Designing a minibinder against Cystatin-B

The binder covers a patch of Cystatin-B made up of the start of a helix, part of a beta sheet and the neighboring loops, a surface that mixes nonpolar, polar and charged side chains. Nothing here has been measured: all structures and effects on binding are computed.

Target sequence: MQRPGGITPETHNADEKIQQICNKMKPDVQKKSGKNFGTFVAISYKTQCVAGTNYFIKIHVGGNEYIHIRVYEKLACNGGGLELTSIQHPKTHQDPIVFF

Starting binder, a helical protein of 93 residues: SSKEEDEELIFALLDLLDAIVEGEDYKEPFKKAIREARRLIPHLDAETLSLVILILKVIRNEGEKKLSKEEKKELEAVIKEAEEKLKERKREQ

A model of the two together, with the target as the first chain:
């Protein structure tokens, strides 16, 4: 649990579950960014506890270029599903994941 | 393993993936990535293993038509080693 006013949620390494989320969102990310990505590999993420889960994901998109995306996953009891909320690009490996 | 070593392994894997996807000469990146993965996998924690396995599987998929039969065999062996180590790490928790 994060305390308000200073404690940043832990950054986690991505895994196959997070990659599946990225794959489902890839069409929307490409549409909103106006880019087509040949490489789209999740690297790390943070979560935010809400009624559901917000994921803030760092994605490697080739060379030294990264993007950050925000994805909302609804609770199963609320019908489930994923929604792309926003994107930030371009990013570097060193850019920390911030809430946005 | 140290955080710096873990990060260097991730970069080596991403360099290999990028070379494959971009159609560049991947031979040295492949040798480096496999060598470092074999060296570090026994020492990685579960979270780093999960990311390493993810990237290796993406490399396997993107390299299906480009990697030699021997390179595919090496890559598969590394994936299985990482998966076995991940199972060990989860039993230790």
């Amino acid at each position: 649990m994060q305390r308000p006013g200073g404690i940043t949620p832990e950054t986690h390494n991505a895994d196959e579950k997070i990659q599946q989320i990225c794959n489902k969102m890839k069409p929307d990310v490409q549409k909103k960014s106006g880019k087509n990505f040949g490489t789209f590999v999740a690297i790390s993420y943070k979560t935010q506890c809400v009624a559901g889960t917000n994921y803030f994901i760092k994605i490697h998109v080739g060379g030294n270029e990264y993007i950050h995306i925000r994805v909302y996953e609804k609770l199963a009891c609320n019908g489930g599903g994923l929604e792309l909320t926003s994107i930030q690009h371009p990013k570097t490996h060193q850019d920390p994941i911030v809430f946005f | 393993s140290s955080k710096e070593e873990d990060e260097e392994l991730i970069f080596a894997l991403l360099d290999l993936l990028d070379a494959i996807v971009e159609g560049e000469d991947y031979k040295e990146p492949f040798k480096k990535a496999i060598r470092e993965a074999r060296r570090l996998i026994p020492h990685l924690d579960a979270e780093t293993l999960s990311l390493v396995i993810l990237i290796l599987k993406v490399i396997r998929n993107e390299g299906e038509k480009k990697l030699s039969k021997e390179e595919k065999k090496e890559l598969e062996a590394v994936i299985k080693e990482a998966e076995e180590k991940l199972k060990e790490r989860k039993r230790e928790q």

Each variant is made from the best design so far, called the reference, and compared with it. Mutations are always in the binder, and they are carried forward only when a variant becomes the reference.

1. What do E7N and E22R do, given that these helix 1 glutamates only graze the target's His93 and Gly63, respectively? The pair is predicted to weaken binding. Asn7 makes no lasting contact, and Arg22 merely brushes the target's Gly62 and Gly63. Such marginal contacts do not explain the loss.

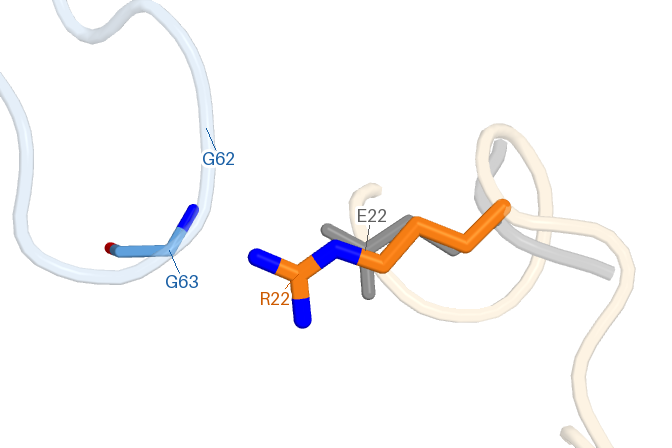
E22R beside target Gly62 and Gly63, with the old side chain gray, the new one orange and target residues blue. The close-ups each come from a single predicted structure, whose polar contacts are dashed; the text goes by what most predictions agree on, which may be fewer bonds.

2. Binder Asp18 hydrogen-bonds to the target's His60 and Gly63 backbone, while Leu51, in helix 3, rests against target Asn13, Ala14 and Ile43. How do D18E and L51E fare? They come out far behind in the prediction, and the binder can no longer be placed with confidence. A longer acid may overshoot its hydrogen-bond partners, and a charge probably suits Ala14 and Ile43 poorly, but either mutation could be responsible.

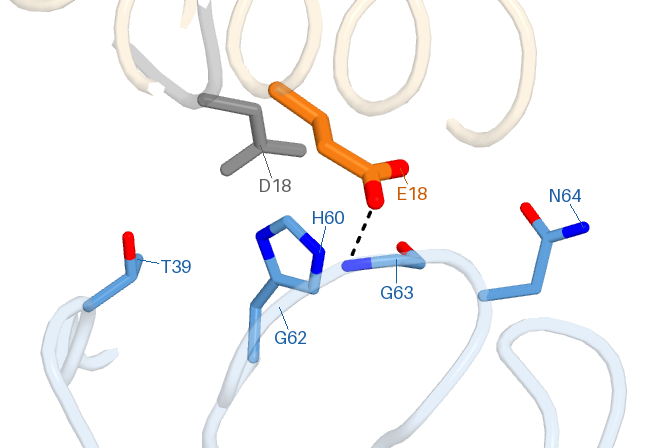
D18E with target Thr39, His60, Gly62 and Gly63.

3. What follows from E47L and L51K, where Glu47 lies against target His12 and Asn13, bonding to the latter's backbone, and Leu51 covers target Asn13, Ala14 and Ile43? Binding is predicted to weaken greatly. No reliable arrangement of the complex emerges. Leucine's side chain cannot form hydrogen bonds, and lysine brings charge to a largely nonpolar spot, so both mutations plausibly contribute.

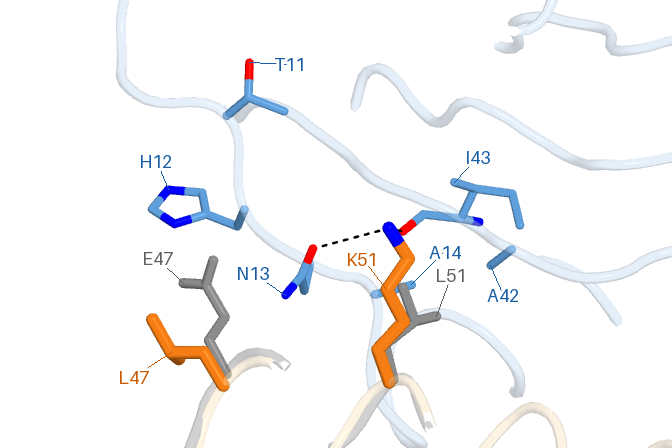
L51K and E47L with target His12, Asn13, Ala14 and Ile43.

4. Binder Leu17 skims the target's Thr39 and Val41, and Ile55 also skims Val41. What happens when L17V and I55V trim both? This variant comes out ahead in the prediction and becomes the reference. The valines still touch only lightly, but other contacts appear: binder Leu14 meets target Val41, Asp18 presses against target His60, and Glu47 gains a backbone hydrogen bond to target Asn13. Less bulk may let the helices settle more snugly.

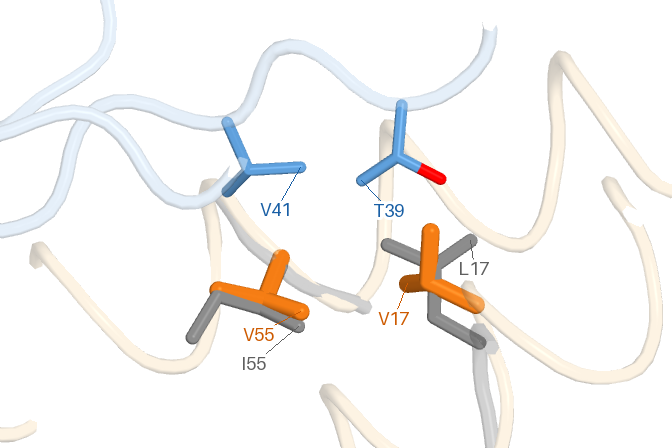
L17V and I55V with target Thr39 and Val41.

5. How does the design respond to L44A, L54A and V55I? Leu44 sits in a loop with no steady target contact, Leu54 lies on target Ala14, Asp15 and Gln19, and Val55 grazes target Val41. The three together are predicted to strengthen binding, giving a new reference that also keeps Val17. Ala54 fits against target Asp15 and Glu16, Ile55 and Val17 both engage target Val41, and Val21 reaches target Thr39. Binder Val58 trades Val41 for Gln19. A smaller residue at 54 may allow this reseating, and the return of isoleucine suggests that Val55 is dispensable.

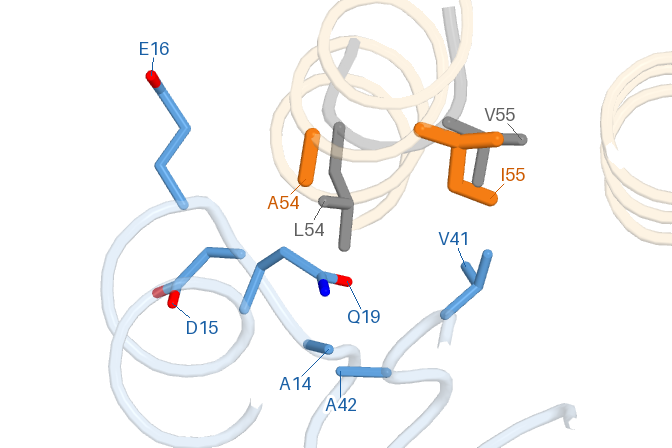
L54A and V55I with target Asp15, Glu16, Gln19 and Val41.

6. Binder Val21 now lies against target Gly38 and Thr39, and Val58 against target Gln19. What is the effect of making them polar with V21H and V58S? The prediction puts the variant far behind. His21 retains only Gly38, and Ser58 scarcely reaches Gln19. The valines seem to supply useful close packing even against polar neighbors, though their shares cannot be separated.

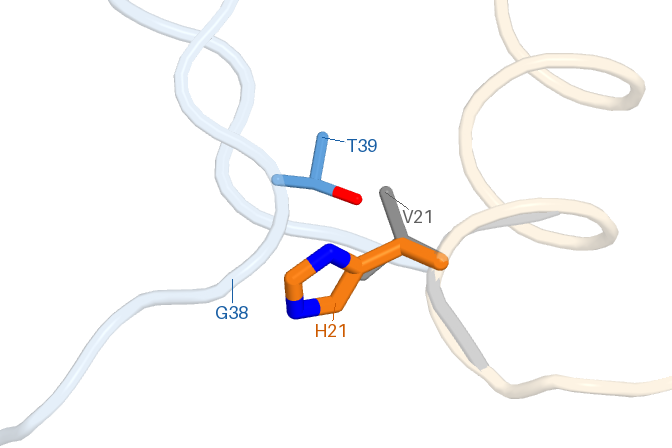
V21H with target Gly38 and Thr39.

7. What about F11Y and K57Q, when Phe11 rests on target His93 and Lys57 forms a salt bridge with target Glu16? They are predicted to weaken binding sharply. Tyr11 keeps the packing and adds a hydrogen bond to His93. Gln57 still touches Glu16 but cannot pair charges with it, and binder Ala54 loses contact with Glu16. The lost salt bridge probably outweighs the new bond, although tyrosine could carry a cost too.

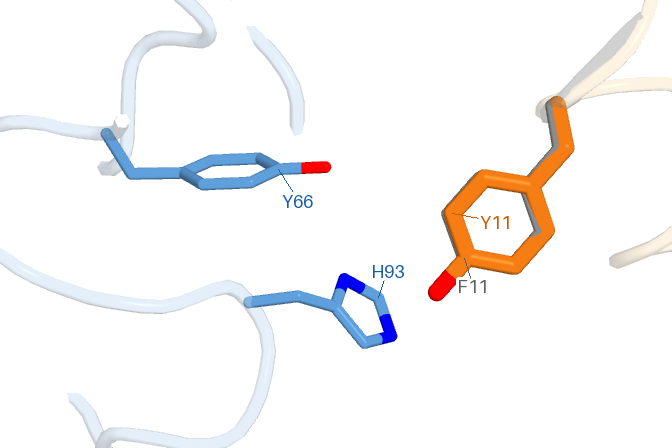
F11Y with target Tyr66 and His93.

8. Binder Val17 contacts target Thr39 and Val41, while Leu51 covers target Asn13, Ala14 and Ile43 and shares a backbone hydrogen bond with Ala14. Where does enlarging both, with V17L and L51F, leave the design? It comes out behind in the prediction. Both side chains keep their neighbors, but the backbone bonds from 51 to Ala14 and from Glu47 to Asn13 disappear. Binder Val21 also leaves Thr39, and Ile55 leaves Val41. The added bulk may prop the surfaces apart.

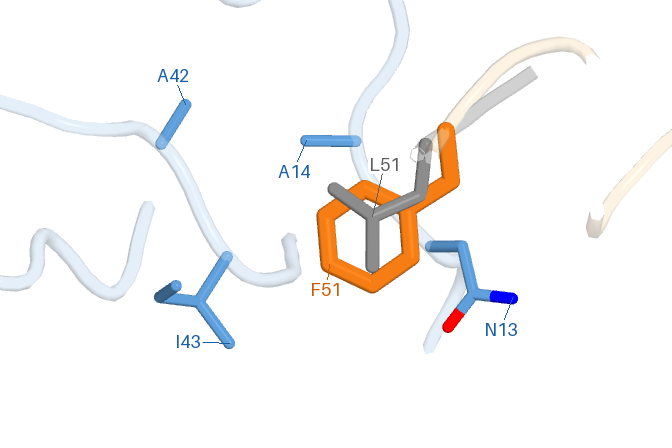
L51F with target Asn13, Ala14, Ala42 and Ile43.

9. What comes of combining D18E, S50E and L51F? Asp18 hydrogen-bonds to target Thr39, His60 and Gly63, Ser50 brushes target Ala14 and Asp15, and Leu51 occupies the patch around target Ile43. Binding is predicted to weaken greatly, and the binder's position becomes uncertain. Possible causes include a disturbed hydrogen-bond network at 18, repulsion between Glu50 and Asp15, and crowding at 51.

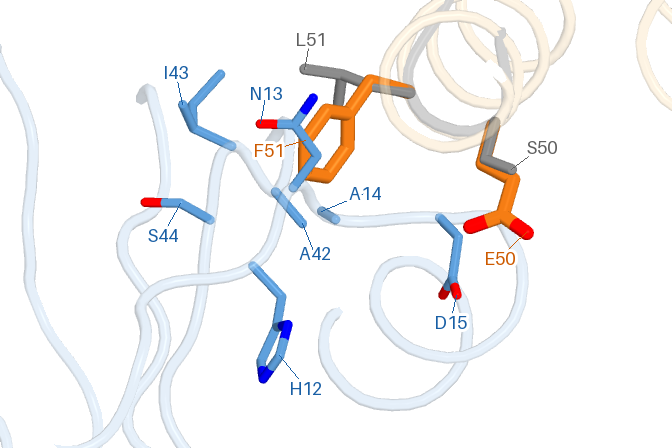
L51F and S50E, laid onto the reference's pose, with target Asn13, Ala14, Asp15 and Ile43.

10. Binder Val17 lies on target Thr39 and Val41, Ala44 has no steady partner, and Ser50 just reaches target Ala14 and Asp15. How do V17L, A44L and S50E compare with the reference? They fall far behind in the prediction. Leu17 keeps the same neighbors and Leu44 finds none, while binder Val21 loses Thr39. Glu50 puts a negative charge near Asp15, making repulsion a likely contributor.

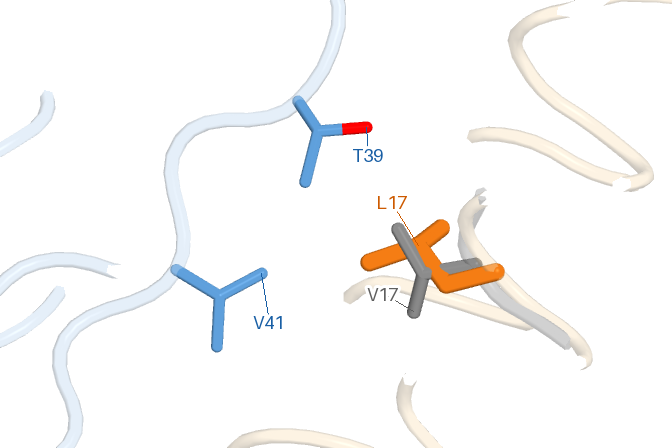
V17L with target Thr39 and Val41.

11. What if K57Y and E62L replace the lysine paired with target Glu16 and a glutamate that only skims target Gly38? The variant is predicted to weaken binding severely, with no dependable placement on the target. Tyrosine cannot form the salt bridge, so the result echoes the variant containing K57Q, though a cost from Leu62 cannot be excluded.

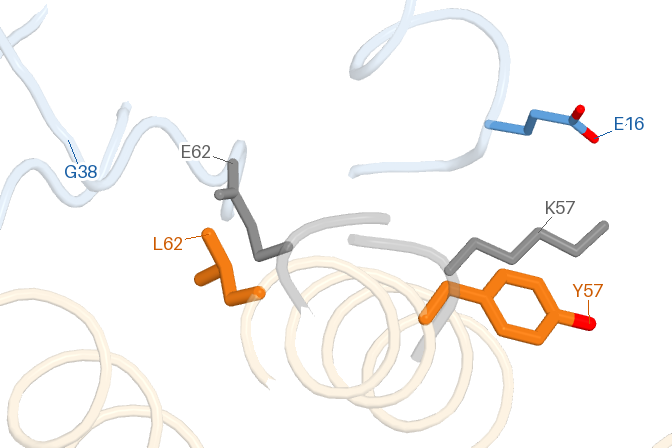
K57Y and E62L with target Glu16 and Gly38.

12. Binder Val58 leans on target Gln19, and Glu62 lightly touches target Gly38. Which way do V58N and E62I move the design? It ends up far behind in the prediction, and the complex is too uncertain for contacts to be read. As with serine, a polar residue at 58 may sacrifice packing. Alternatively, a nonpolar residue may be ill suited to the peripheral position 62.

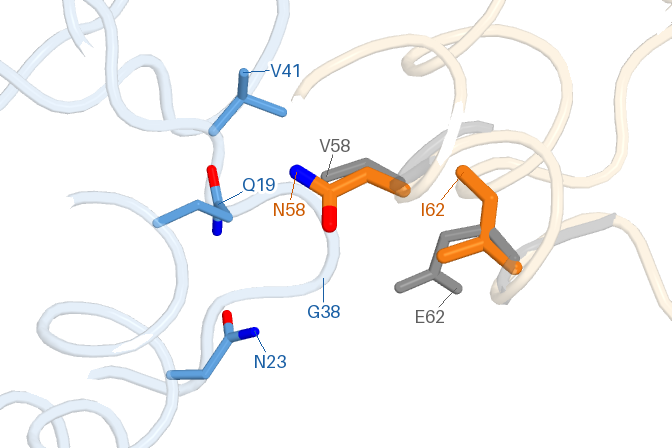
V58N and E62I, laid onto the reference's pose, with target Gln19, Asn23, Gly38 and Val41.

13. What results from V17A and S50N, with Val17 resting on target Thr39 and Val41 and Ser50 grazing target Ala14 and Asp15? The variant comes out about level in the prediction, so the reference stays. Ala17 keeps only a faint touch on Thr39, while Asn50 settles against Asp15. A loss and a gain may cancel, or both may matter little.

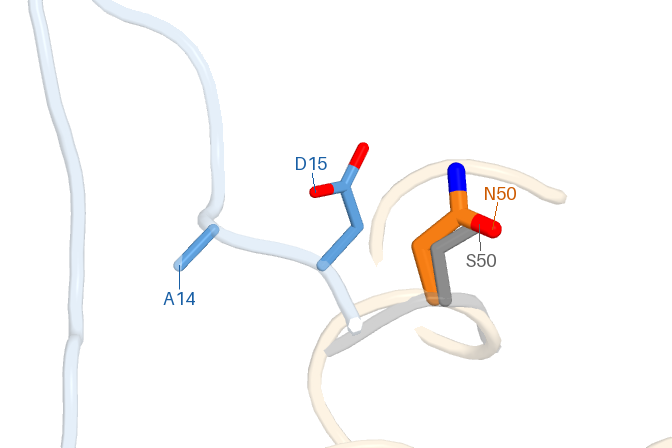
S50N with target Ala14 and Asp15.

14. Binder Leu51 sits on target Asn13, Ala14 and Ile43, and Ala54 on target Asp15 and Glu16. What do the larger side chains of L51F and A54I bring? They are predicted to weaken binding. Ile54 adds contact with target Gln19, and Phe51 keeps its packing partners, but the backbone bonds to Asn13 and Ala14 vanish. Binder Val17 and Val21 also lose target Val41 and Thr39, respectively. Extra bulk again appears to cost fit elsewhere.

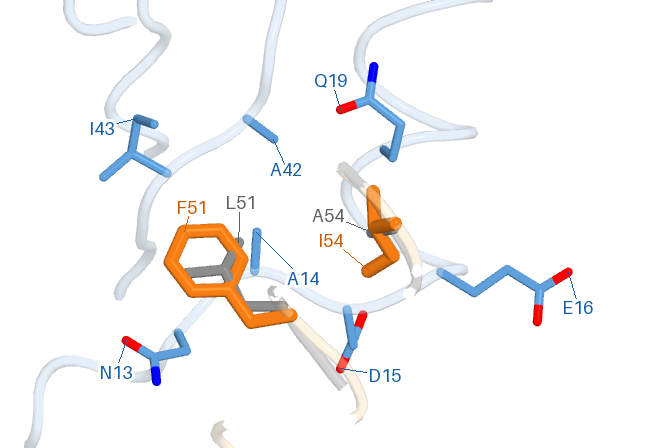
L51F and A54I with target Ala14, Asp15, Glu16, Gln19 and Ile43.

15. How do L51P and E62D fare, given Leu51's packing and backbone bond around target Ala14 and Glu62's faint contact with target Gly38? The prediction places them behind the reference. Pro51 touches only target Asn13, and Asp62 has no lasting contact. Proline lacks both leucine's reach and a backbone NH, which probably accounts for some of the loss.

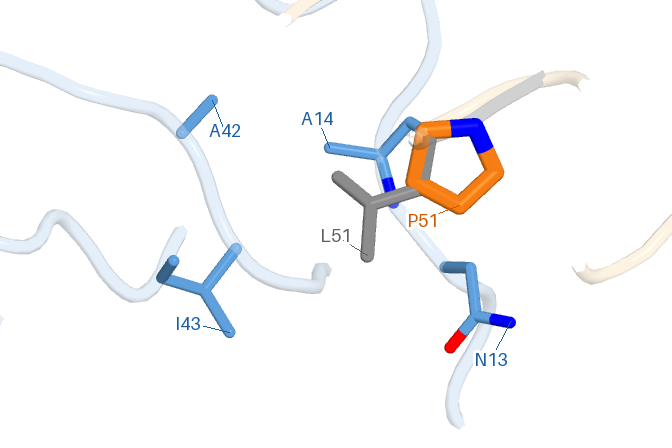
L51P with target Asn13, Ala14, Ala42 and Ile43.

16. Binder Tyr26, in helix 2, has no steady target contact, and Ser50 brushes target Ala14 and Asp15. What happens with Y26S and S50N? The pair is predicted to strengthen binding, and this variant becomes the reference. Ser26 likewise has no steady contact, while Asn50 rests against Asp15 without bringing a like charge. That contact may help, but S50N is never tested alone, and an indirect effect of Ser26 remains possible.

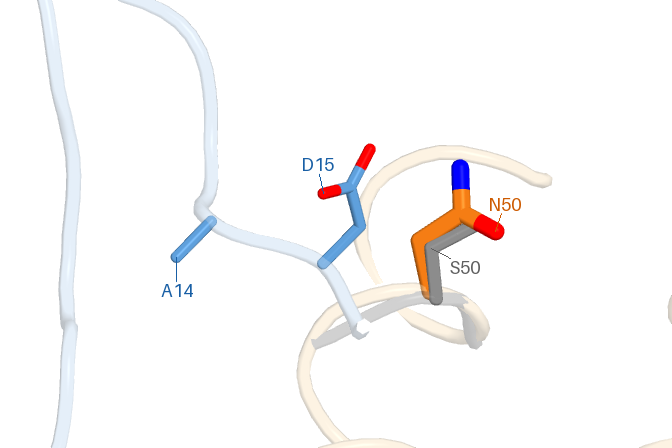
S50N beside target Ala14 and Asp15.

17. What is the combined effect of F11Q, D18E and L51Y? Phe11 contacts target His93, Asp18 bonds to target Thr39, His60 and Gly63, and Leu51 covers target Asn13, Ala14 and Ile43. The variant comes out far behind in the prediction. Gln11 loses His93, and Glu18 keeps its bond to Gly63 but not those to Thr39 and His60. Tyr51 bonds to the Ile43 backbone, yet the backbone bonds to Asn13 and Ala14 go. Binder Leu14 and Val17 also lose His60 and Thr39, respectively. The new bond apparently cannot repay such widespread disruption.

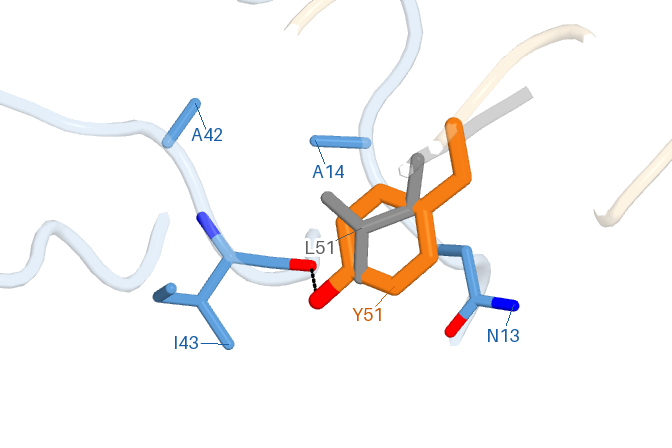
L51Y with target Asn13, Ala14, Ala42 and Ile43.

18. Binder Phe11 lies on target His93, Asn50 on target Asp15, and Leu51 on target Asn13, Ala14 and Ile43. Where do F11N, N50R and L51S lead? Binding is predicted to weaken. Asn11 loses contact, Arg50 only brushes Ala14 and Asp15 without forming a salt bridge, and Ser51 hardly reaches Asn13 and Ala14. Binder Glu47 exchanges a backbone bond to Asn13 for simple packing. Lost packing at the mutated positions is the likely cause.

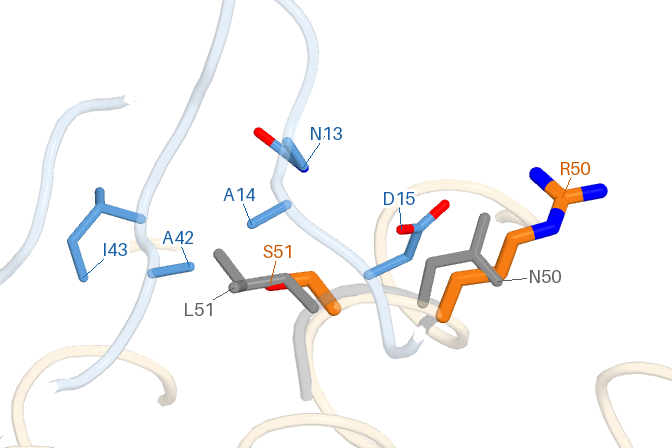
L51S and N50R with target Asn13, Ala14, Asp15 and Ile43.

The best design overall is variant 16, which carries L17V, Y26S, L44A, S50N and L54A and comes out far ahead of the start in the prediction. Its interface is modelled with confidence, although binder Glu83 lies near the like-charged target Glu16.

Final sequence: SSKEEDEELIFALLDLVDAIVEGEDSKEPFKKAIREARRLIPHADAETLNLVIAILKVIRNEGEKKLSKEEKKELEAVIKEAEEKLKERKREQ

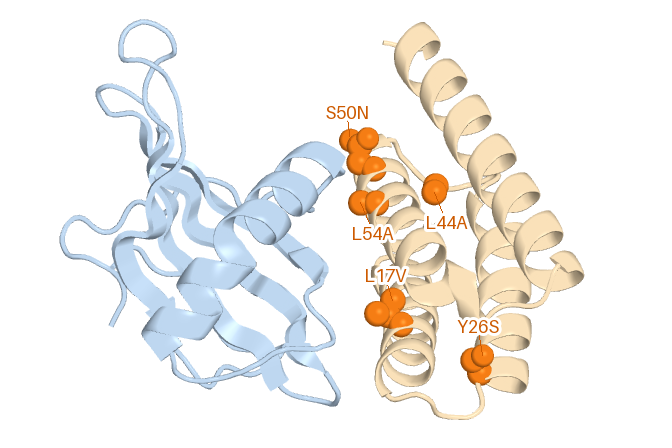
The final complex, with the target pale blue, the binder pale orange and side chains that differ from the start as orange spheres.

What does Cystatin-B want from a binder? Because the mutations come in groups, preferences at single positions are inferences. On binder helix 1, the predictions favor phenylalanine at 11 against target His93, leucine at 14 over target Val41, Ile43 and His60, and compact nonpolar residues at 17 and 21 near target Thr39. At 18 they favor the short aspartate, hydrogen-bonded to target Thr39, His60 and Gly63.

On helix 3, they favor Glu47 bonding to target Asn13, a neutral asparagine at 50 beside target Asp15, and leucine at 51 on target Ala14 and Ile43. A small residue at 54, isoleucine at 55 on target Val41, lysine at 57 paired with target Glu16 and valine at 58 on target Gln19 complete the face. The predictions argue against lengthening Asp18, placing an acid at 50, removing the charge at 57, making 21 or 58 polar, and adding bulk at 17 or 54. Above all, they favor keeping Leu51, since every variant with a charged, aromatic, small polar or proline residue there comes out behind.